Minibinder against thymidine kinase, one step at a time

Target, thymidine kinase (the sequence may cover one domain of it): MAKIYFRYSAMNAGKTTQLLQVKYNYEERGQKVLLLKPAIDNRCGAVKIKSRVGLESDAMIINQDTNLIGLVTDEEVNCILIDEAQFLSKEQVLQICRIVDDYNIPVIAYGLRTDFKGELFPGSEALLSFADSIEELKTICWCGKKATMNTRLVNGKPVYEGEQIQIGGNESYISLCRKHWREGKIRP
Starting binder, 67 residues: SILLLIFQKEMDKFFEELDKKFKEFFENGGGDDDDEELEKIFQEMDKTDDEMFDRFEKFLERMEEAA

Modelled complex:
């Protein structure tokens, strides 16, 4: 029986590298893999994703209106990988449940759990509710402790207000443990 | 910082080890069906991730003792 896997982390935990390694191993066995990347705007199409270690692959950009069930009814698909799964809609997560249950296709979703304010993304909230397997990929804060929070930086300074999803800004992000995220301490 | 740089080097080693484990897993035929094979892959990935993190924590303890 196929399962839904949600593998989340703070940034810089190697999610894209794991995703691409899974894809490579499926394809080495002659399996067909559908790699999806939810966009935060209305665009669709193809994009290359690339890991820090040089692995790369084409991904299909989807938006919140894309019918995921339709992607598996017309073509044989053996596994679905999702990058940036926090950007899925709840409806799309429910579609994933049907794909797994009715088509017996495993779905492995990689993404963030919470935004820079510590609030769940809608896709992450739904995946936490419906996934069969939920696992945190680990990374570290500058202090050496496990990082569990993403901190948004604007002009080098942490911010705790703003839109959950920001398009076209000058933001950057770092991973911190909860203590240093709360304190706004981005370095020793 | 030097801690983040050292952690990045451990992450590089982790992914090299993980690639080898995937290769061995699939070369040995895996489980009886694709769902069991996938679970085995994730069990090995999670074990490797835990071992990498344990090694890093021990490294940090040694650095603190030397300071």
């Amino acid at each position: 029986m196929a399962k839904i896997y949600f593998r989340y982390s703070a940034m810089n935990a190697g999610k894209t590298t794991q995703l691409l390694q899974v894809k490579y191993n499926y394809e080495e066995r002659g399996q067909k893999v559908l790699l999806l990347k939810p966009a935060i705007d209305n665009r669709c199409g193809a994009v290359k994703i690339k890991s820090r270690v040089g692995l790369e692959s084409d991904a299909m950009i989807i938006n919140q209106d894309t019918n995921l069930i339709g992607l598996v009814t017309d073509e044989e698909v053996n596994c679905i990988l999702i990058d940036e799964a926090q950007f899925l809609s709840k409806e799309q997560v429910l579609q994933i449940c049907r794909i797994v249950d009715d088509y017996n296709i495993p779905v492995i979703a990689y993404g963030l759990r919470t935004d820079f304010k510590g609030e769940l993304f809608p896709g992450s909230e739904a995946l936490l509710s419906f996934a069969d397997s939920i696992e945190e990929l680990k990374t570290i804060c500058w202090c050496g402790k496990k990082a569990t929070m993403n901190t948004r930086l604007v002009n080098g300074k942490p911010v705790y207000e703003g839109e959950q999803i920001q398009i076209g800004g000058n933001e950057s992000y770092i991973s911190l443990c909860r203590k240093h995220w709360r304190e706004g301490k981005i370095r020793p | 910082s030097i801690l983040l740089l050292i952690f990045q080097k451990e992450m590089d080693k982790f992914f090299e080890e993980l690639d080898k484990k995937f290769k061995e897993f699939f070369e040995n035929g895996g489980g009886d069906d694709d769902d069991e094979e996938l679970e085995k892959i994730f069990q090995e990935m999670d074990k490797t991730d835990d071992e990498m993190f344990d090694r890093f924590e021990k490294f940090l303890e040694r650095m603190e003792e030397a300071a």

Nothing here has been measured in a lab: the structures are computed, and each effect is called from how a structure prediction model scores the interface.

1. The first step combines D46E and F56D, both in the binder's second helix. The pair is predicted to destabilize the complex, so the starting design remains the reference. In it, binder Asp46 forms a salt bridge with target Arg7 while sitting near the like charge of target Glu135, and binder Phe56 packs against target Ile140. The model gives no reliable placement for the variant, so its new contacts can't be read. A likely reason is that F56D puts a charge where an aromatic ring had met a greasy isoleucine; D46E keeps the charge, and its share is unknown.

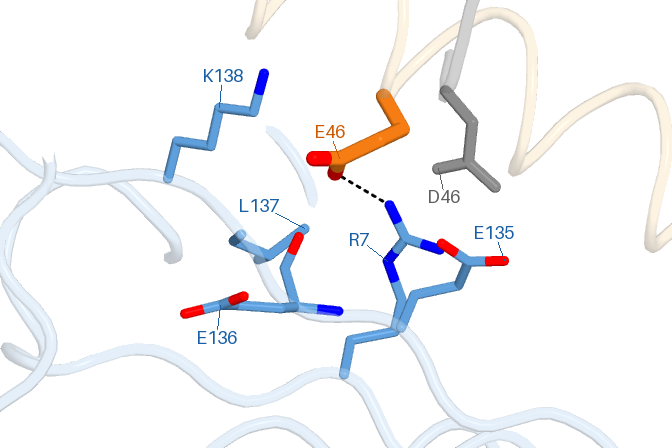
Close-up of D46E, with the old side chain in gray, the new one in orange and target residues including Arg7, Glu135 and Lys138 in blue. Dashes in these pictures mark polar contacts in a single prediction; some don't hold up in repeat predictions, and the text doesn't count them.

2. Next come D12Q, F15L and F26L in the first helix, with E37D in the second. The model expects weaker binding from this set, and the reference is unchanged. Before the change, Asp12 and Glu37 form salt bridges with target Arg52 and Arg29. Phe15 lies against target Gly14, Thr17 and Gln18, and Phe26 against target Asn25 and Arg29. The variant has no dependable pose. D12Q removes the negative charge facing Arg52, which probably hurts, but four mutations moved together and none can be singled out.

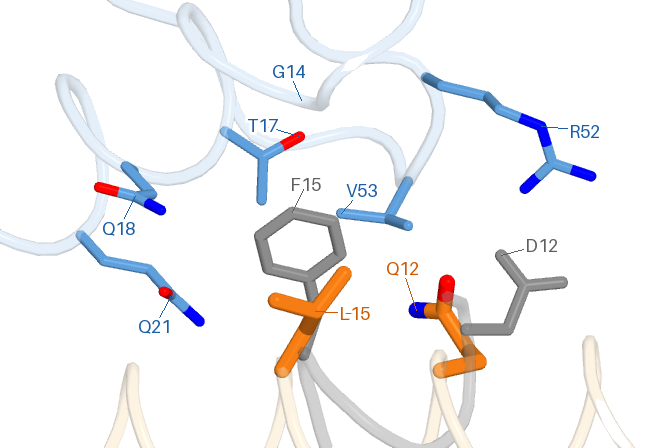
Close-up of F15L and D12Q, the variant laid onto the earlier design's pose, with target residues including Gly14, Gln18 and Arg52.

3. This step pairs L38K with F56S, both in helix 2. It is predicted to destabilize the complex strongly, and the reference stays put. Leu38 had been packed among target Tyr5, Tyr26, Pro106 and Ile108, while Phe56 covered target Ile140. No trustworthy pose comes back for the variant. The plausible reading is that a charged lysine and a small polar serine are poor replacements for two greasy side chains in largely nonpolar surroundings, though the split between them is unresolved.

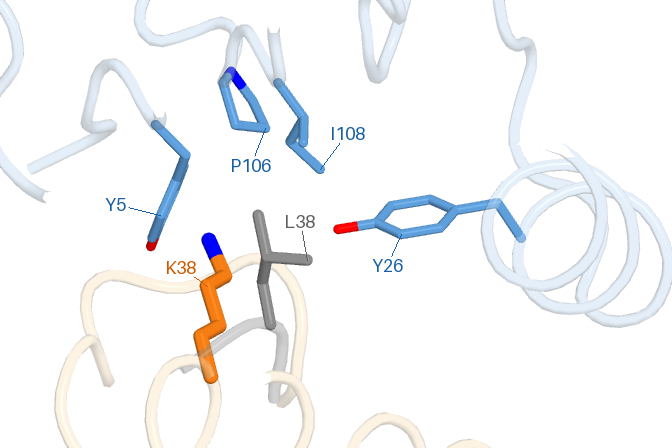
Close-up of L38K, with target residues Tyr5, Tyr26, Pro106 and Ile108.

4. Four mutations arrive together: F7Y and F15H in helix 1, D33I in the loop between the helices, and L60I in helix 2. The combination is predicted to stabilize the complex and becomes the new reference. Tyr7 still packs on target Thr139 and Ile140, and its side chain now hydrogen-bonds to the backbone of target Lys138. His15 keeps Gly14 and Thr17 but loses its packing on Gln18. Asp33 had no steady contact; Ile33 packs on target Asn25, Tyr26 and Arg29, and its backbone bonds to target Gln31. Ile60 adds Ile140 to the existing contact with Gly144. The new contact from the loop may well help, but the four are not separated.

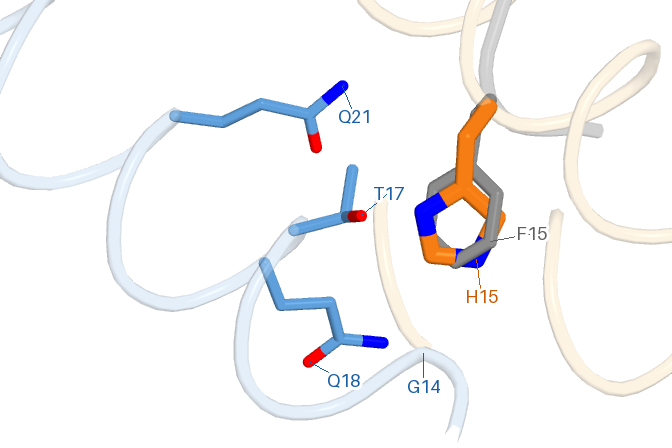
Close-up of F15H, with target residues Gly14, Thr17, Gln18 and Gln21.

5. Another group of four follows: D19E and F22K in helix 1, E37N and M45Q in helix 2. By the model, this variant is far less likely to bind, so step 4's design is still the reference. There, Asp19 and Phe22 make only slight contact with the target, Glu37 pairs with target Arg29, and Met45 packs on target Gln18, Gln21 and Val22. The variant's pose is too uncertain to read. E37N gives up the negative charge opposite Arg29, one probable cost among changes that can't be untangled.

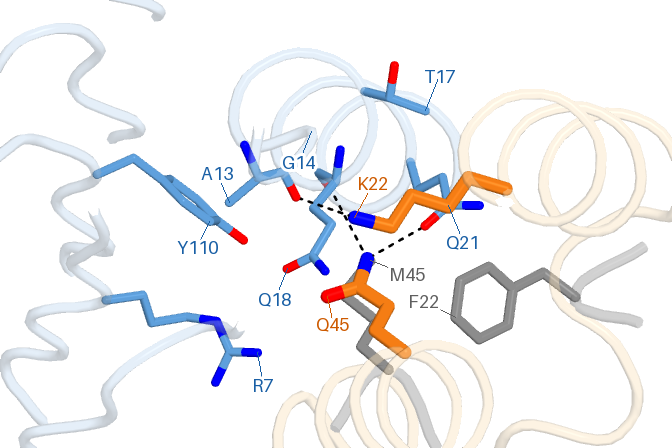
Close-up of M45Q and F22K, with target residues including Gln18, Gln21 and Tyr110.

6. D49H is a single mutation in helix 2. It is predicted to stabilize the complex, and the reference now carries His49. The aspartate's side chain had hydrogen-bonded to the backbone of target Lys138. Histidine keeps that bond, adds one to target Gln18 and packs on target Leu137. Its larger, aromatic side chain, still able to hydrogen-bond, probably accounts for the gain.

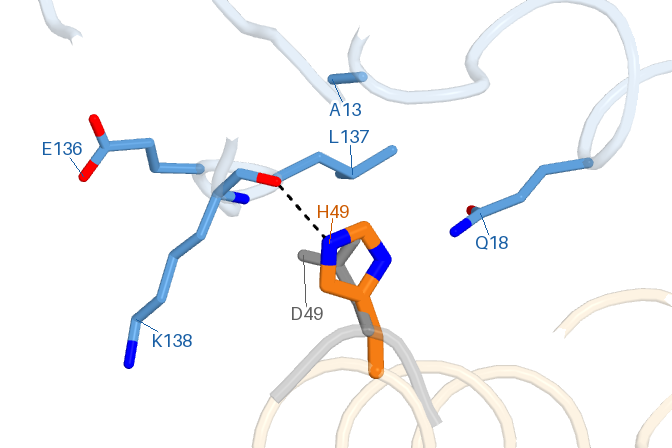
Close-up of D49H, with target residues including Gln18, Leu137 and Lys138.

7. F42L, also in helix 2, is tested alone. The complex is predicted to be more stable with it, so Leu42 is carried forward. Phe42 had packed on target Tyr5, Arg7 and Ile108; leucine holds on to Tyr5 and Ile108 but releases Arg7. Meanwhile, neighboring binder Leu38 regains packing on target Tyr26. Perhaps the smaller nonpolar side chain simply fits better here, because the contact list by itself doesn't explain the improvement.

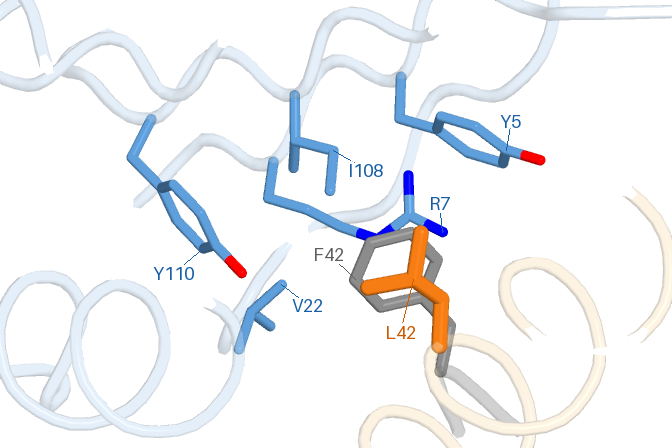
Close-up of F42L, with target residues including Tyr5, Arg7 and Ile108.

8. E57K swaps a negative charge for a positive one in helix 2. The model sees essentially no difference, and the reference keeps Glu57. That glutamate has no steady target contact, whereas Lys57 packs on target Ile140. One new contact, probably made by the lysine's long carbon chain, seems too little to shift the prediction.

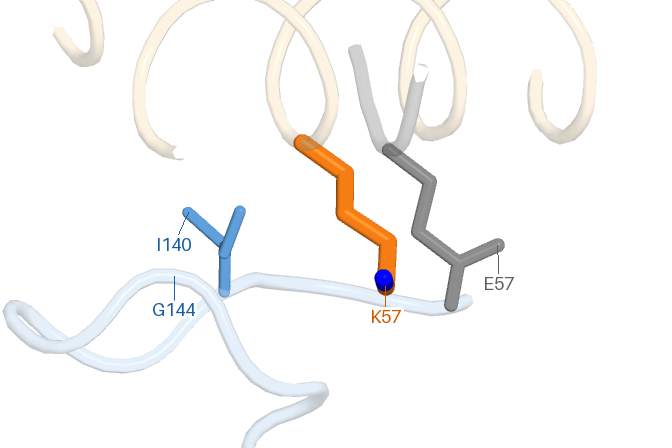
Close-up of E57K, with target residues Ile140 and Gly144.

9. D12I in helix 1 is combined with D46E, H49Y and F56L in helix 2. Together they are predicted to destabilize the complex, leaving the reference as it was. Ile12 loses the salt bridge with target Arg52 and only grazes target Val53. Glu46 preserves the salt bridge with target Arg7. Tyr49 bonds to the backbones of target Ala13 and Lys138 but no longer to Gln18, and Leu56 has just a light touch on target Ile140. The lost charge pairing at position 12 is a reasonable suspect, not a proven one.

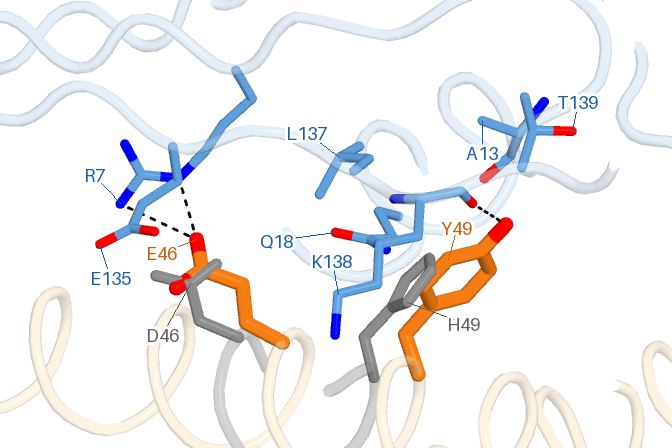
Close-up of H49Y and D46E, with target residues including Arg7, Ala13, Gln18 and Lys138.

10. This step joins D19N in helix 1 with G29I in the loop. The pair is predicted to stabilize the complex and becomes the reference. Asn19 keeps the hydrogen bond to target Gln21 and now packs on target Thr17 and Val53. Binder Gly29 had no steady contact, while Ile29 packs on target Arg29 and hydrogen-bonds to it through its own backbone. Giving a bare glycine a sizeable side chain likely contributes, though the two mutations are never tested apart.

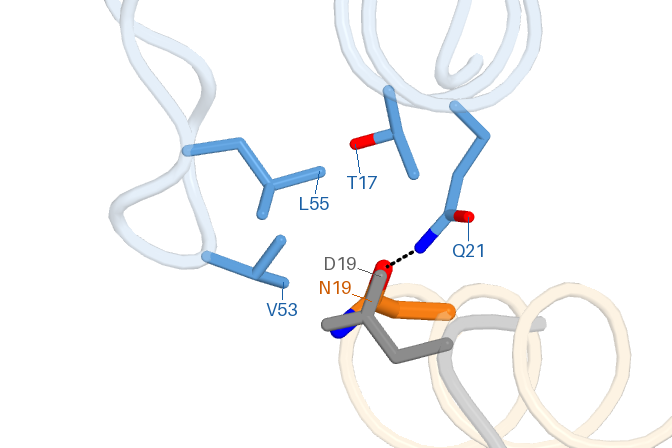
Close-up of D19N, the old binder laid onto the new pose, with target residues Thr17, Gln21, Val53 and Leu55.

11. E57K returns, now accompanied by E64V, also in helix 2. This time the variant is more likely to bind, by the model, and both mutations enter the reference. Glu57 and Glu64 had touched the target only lightly. Lys57 packs on target Ile140, and Val64 packs on target Cys143. Replacing a charge with a nonpolar side chain beside Cys143 is a plausible source of the gain, but E64V was not tried alone, and E57K was neutral in an earlier background.

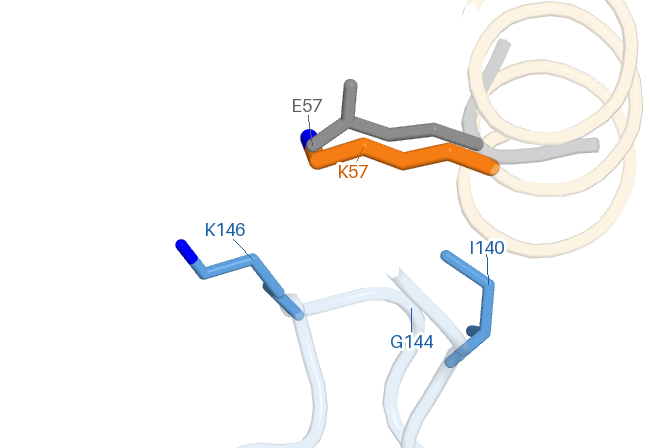
Close-up of E57K, with target residues Ile140, Gly144 and Lys146.

12. M45D and I60L both fall in helix 2. The predicted stability hardly moves, so the reference retains Met45 and Ile60. Asp45 loses most of methionine's packing on target Gln18 and Val22. Leu60 reaches target Ile140 and Trp142 as well as Gly144, while His15 gives up contacts with target Asn12 and Ala13. The wider nonpolar contact at 60 may offset losses elsewhere.

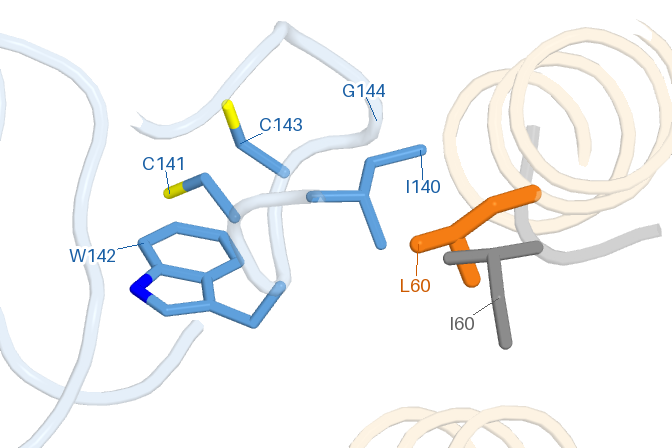
Close-up of I60L, with target residues including Ile140, Trp142 and Gly144.

13. L42M and V64I are two more helix 2 changes. They leave the prediction about level, and the reference is not replaced. Met42 stays on target Tyr5 and Ile108 and adds Arg7; Ile64 remains packed on target Cys143. Both swaps exchange one nonpolar side chain for another, which fits the flat result.

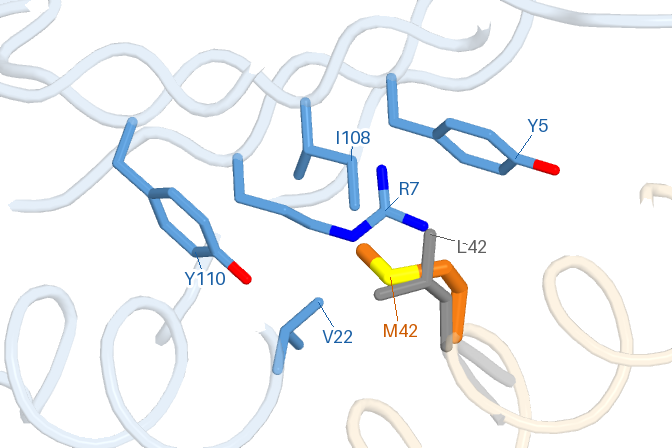
Close-up of L42M, with target residues including Tyr5, Arg7 and Ile108.

14. L18F in helix 1 is joined by L42F, D46E and K57R in helix 2. The set is predicted to destabilize the complex, and the reference holds. Phe18 gains packing on target Gln18, Phe42 recovers Arg7, Glu46 maintains its salt bridge there, and Arg57 still packs on target Ile140. Against that, binder Phe22 loses target Gln18 and Gln21, and His15 loses Asn12. The contacts don't clearly explain the drop, although L42F does undo a swap that was favorable alone.

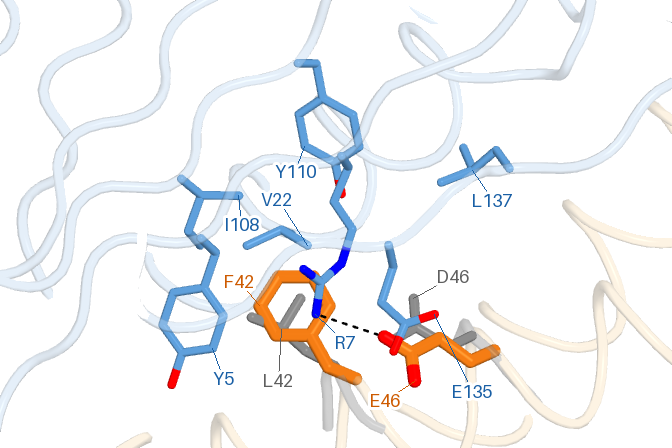
Close-up of L42F and D46E, with target residues including Tyr5, Arg7, Ile108 and Glu135.

15. The last step takes E16D in helix 1 with F56L in helix 2. No meaningful change is predicted, so the reference is kept. Residue 16 only skims target Val53 either way, and Leu56 packs on target Ile140 just as phenylalanine did. Keeping the charge at 16 and a nonpolar side chain at 56 probably explains the tie.

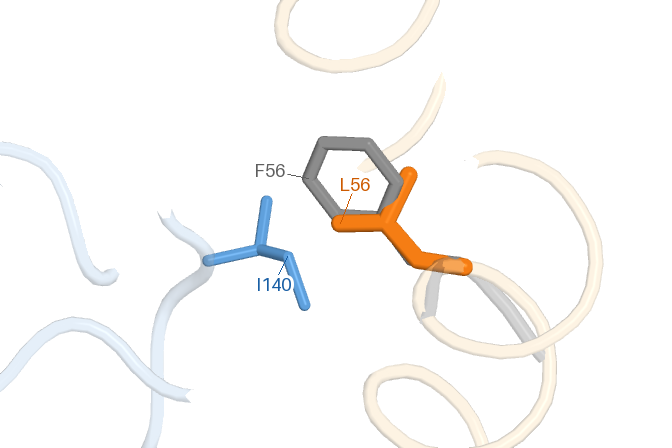
Close-up of F56L, with target residue Ile140.

The best design overall is therefore the one from step 11, predicted to bind far better than the starting binder: SILLLIYQKEMDKFHEELNKKFKEFFENIGGDIDDEELEKILQEMDKTHDEMFDRFKKFIERMVEAA

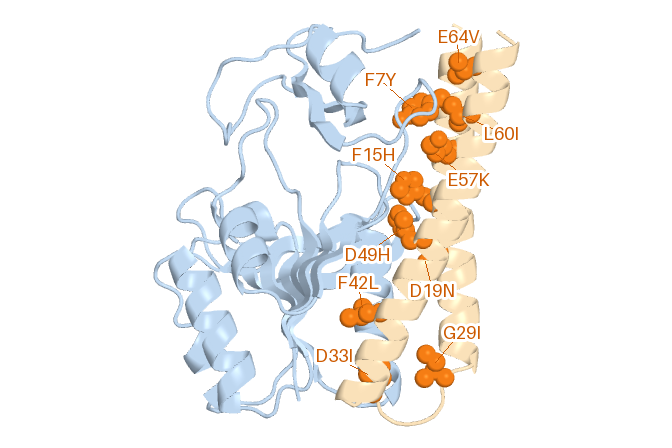
The whole final complex, target in pale blue and binder in pale orange, with side chains that differ from the start shown as orange spheres.

What does this target want from a binder? The predictions favor a nonpolar core on helix 2. Leu38 and residue 42 cover target Tyr5 and Ile108, where leucine beat phenylalanine at 42 in the one clean comparison and methionine came out level alongside V64I. Near target Ile140, position 56 seems to want a nonpolar side chain: the variants with aspartate or serine there did poorly, while leucine was tolerated in step 15. Val64 suits the patch by Cys143.

Around that core, charge should match charge. Asp12 faces target Arg52, Asp46 faces Arg7, Glu39 faces Lys3 and Asp50 faces Lys138. Both variants that replaced Asp12 with an uncharged residue fared worse, and all three containing D46E did too, though always in company. His49 is the best-supported polar choice, since D49H was tested alone. In the loop, isoleucines at 29 and 33 add contacts with target Arg29, and both came in with favorable groups.

The things to avoid, on these predictions, are polar or charged replacements at the buried-looking positions 38 and 56, and giving up the acid at 12. Position 45 remains open: M45Q sat in a very poor group, yet M45D in a neutral one.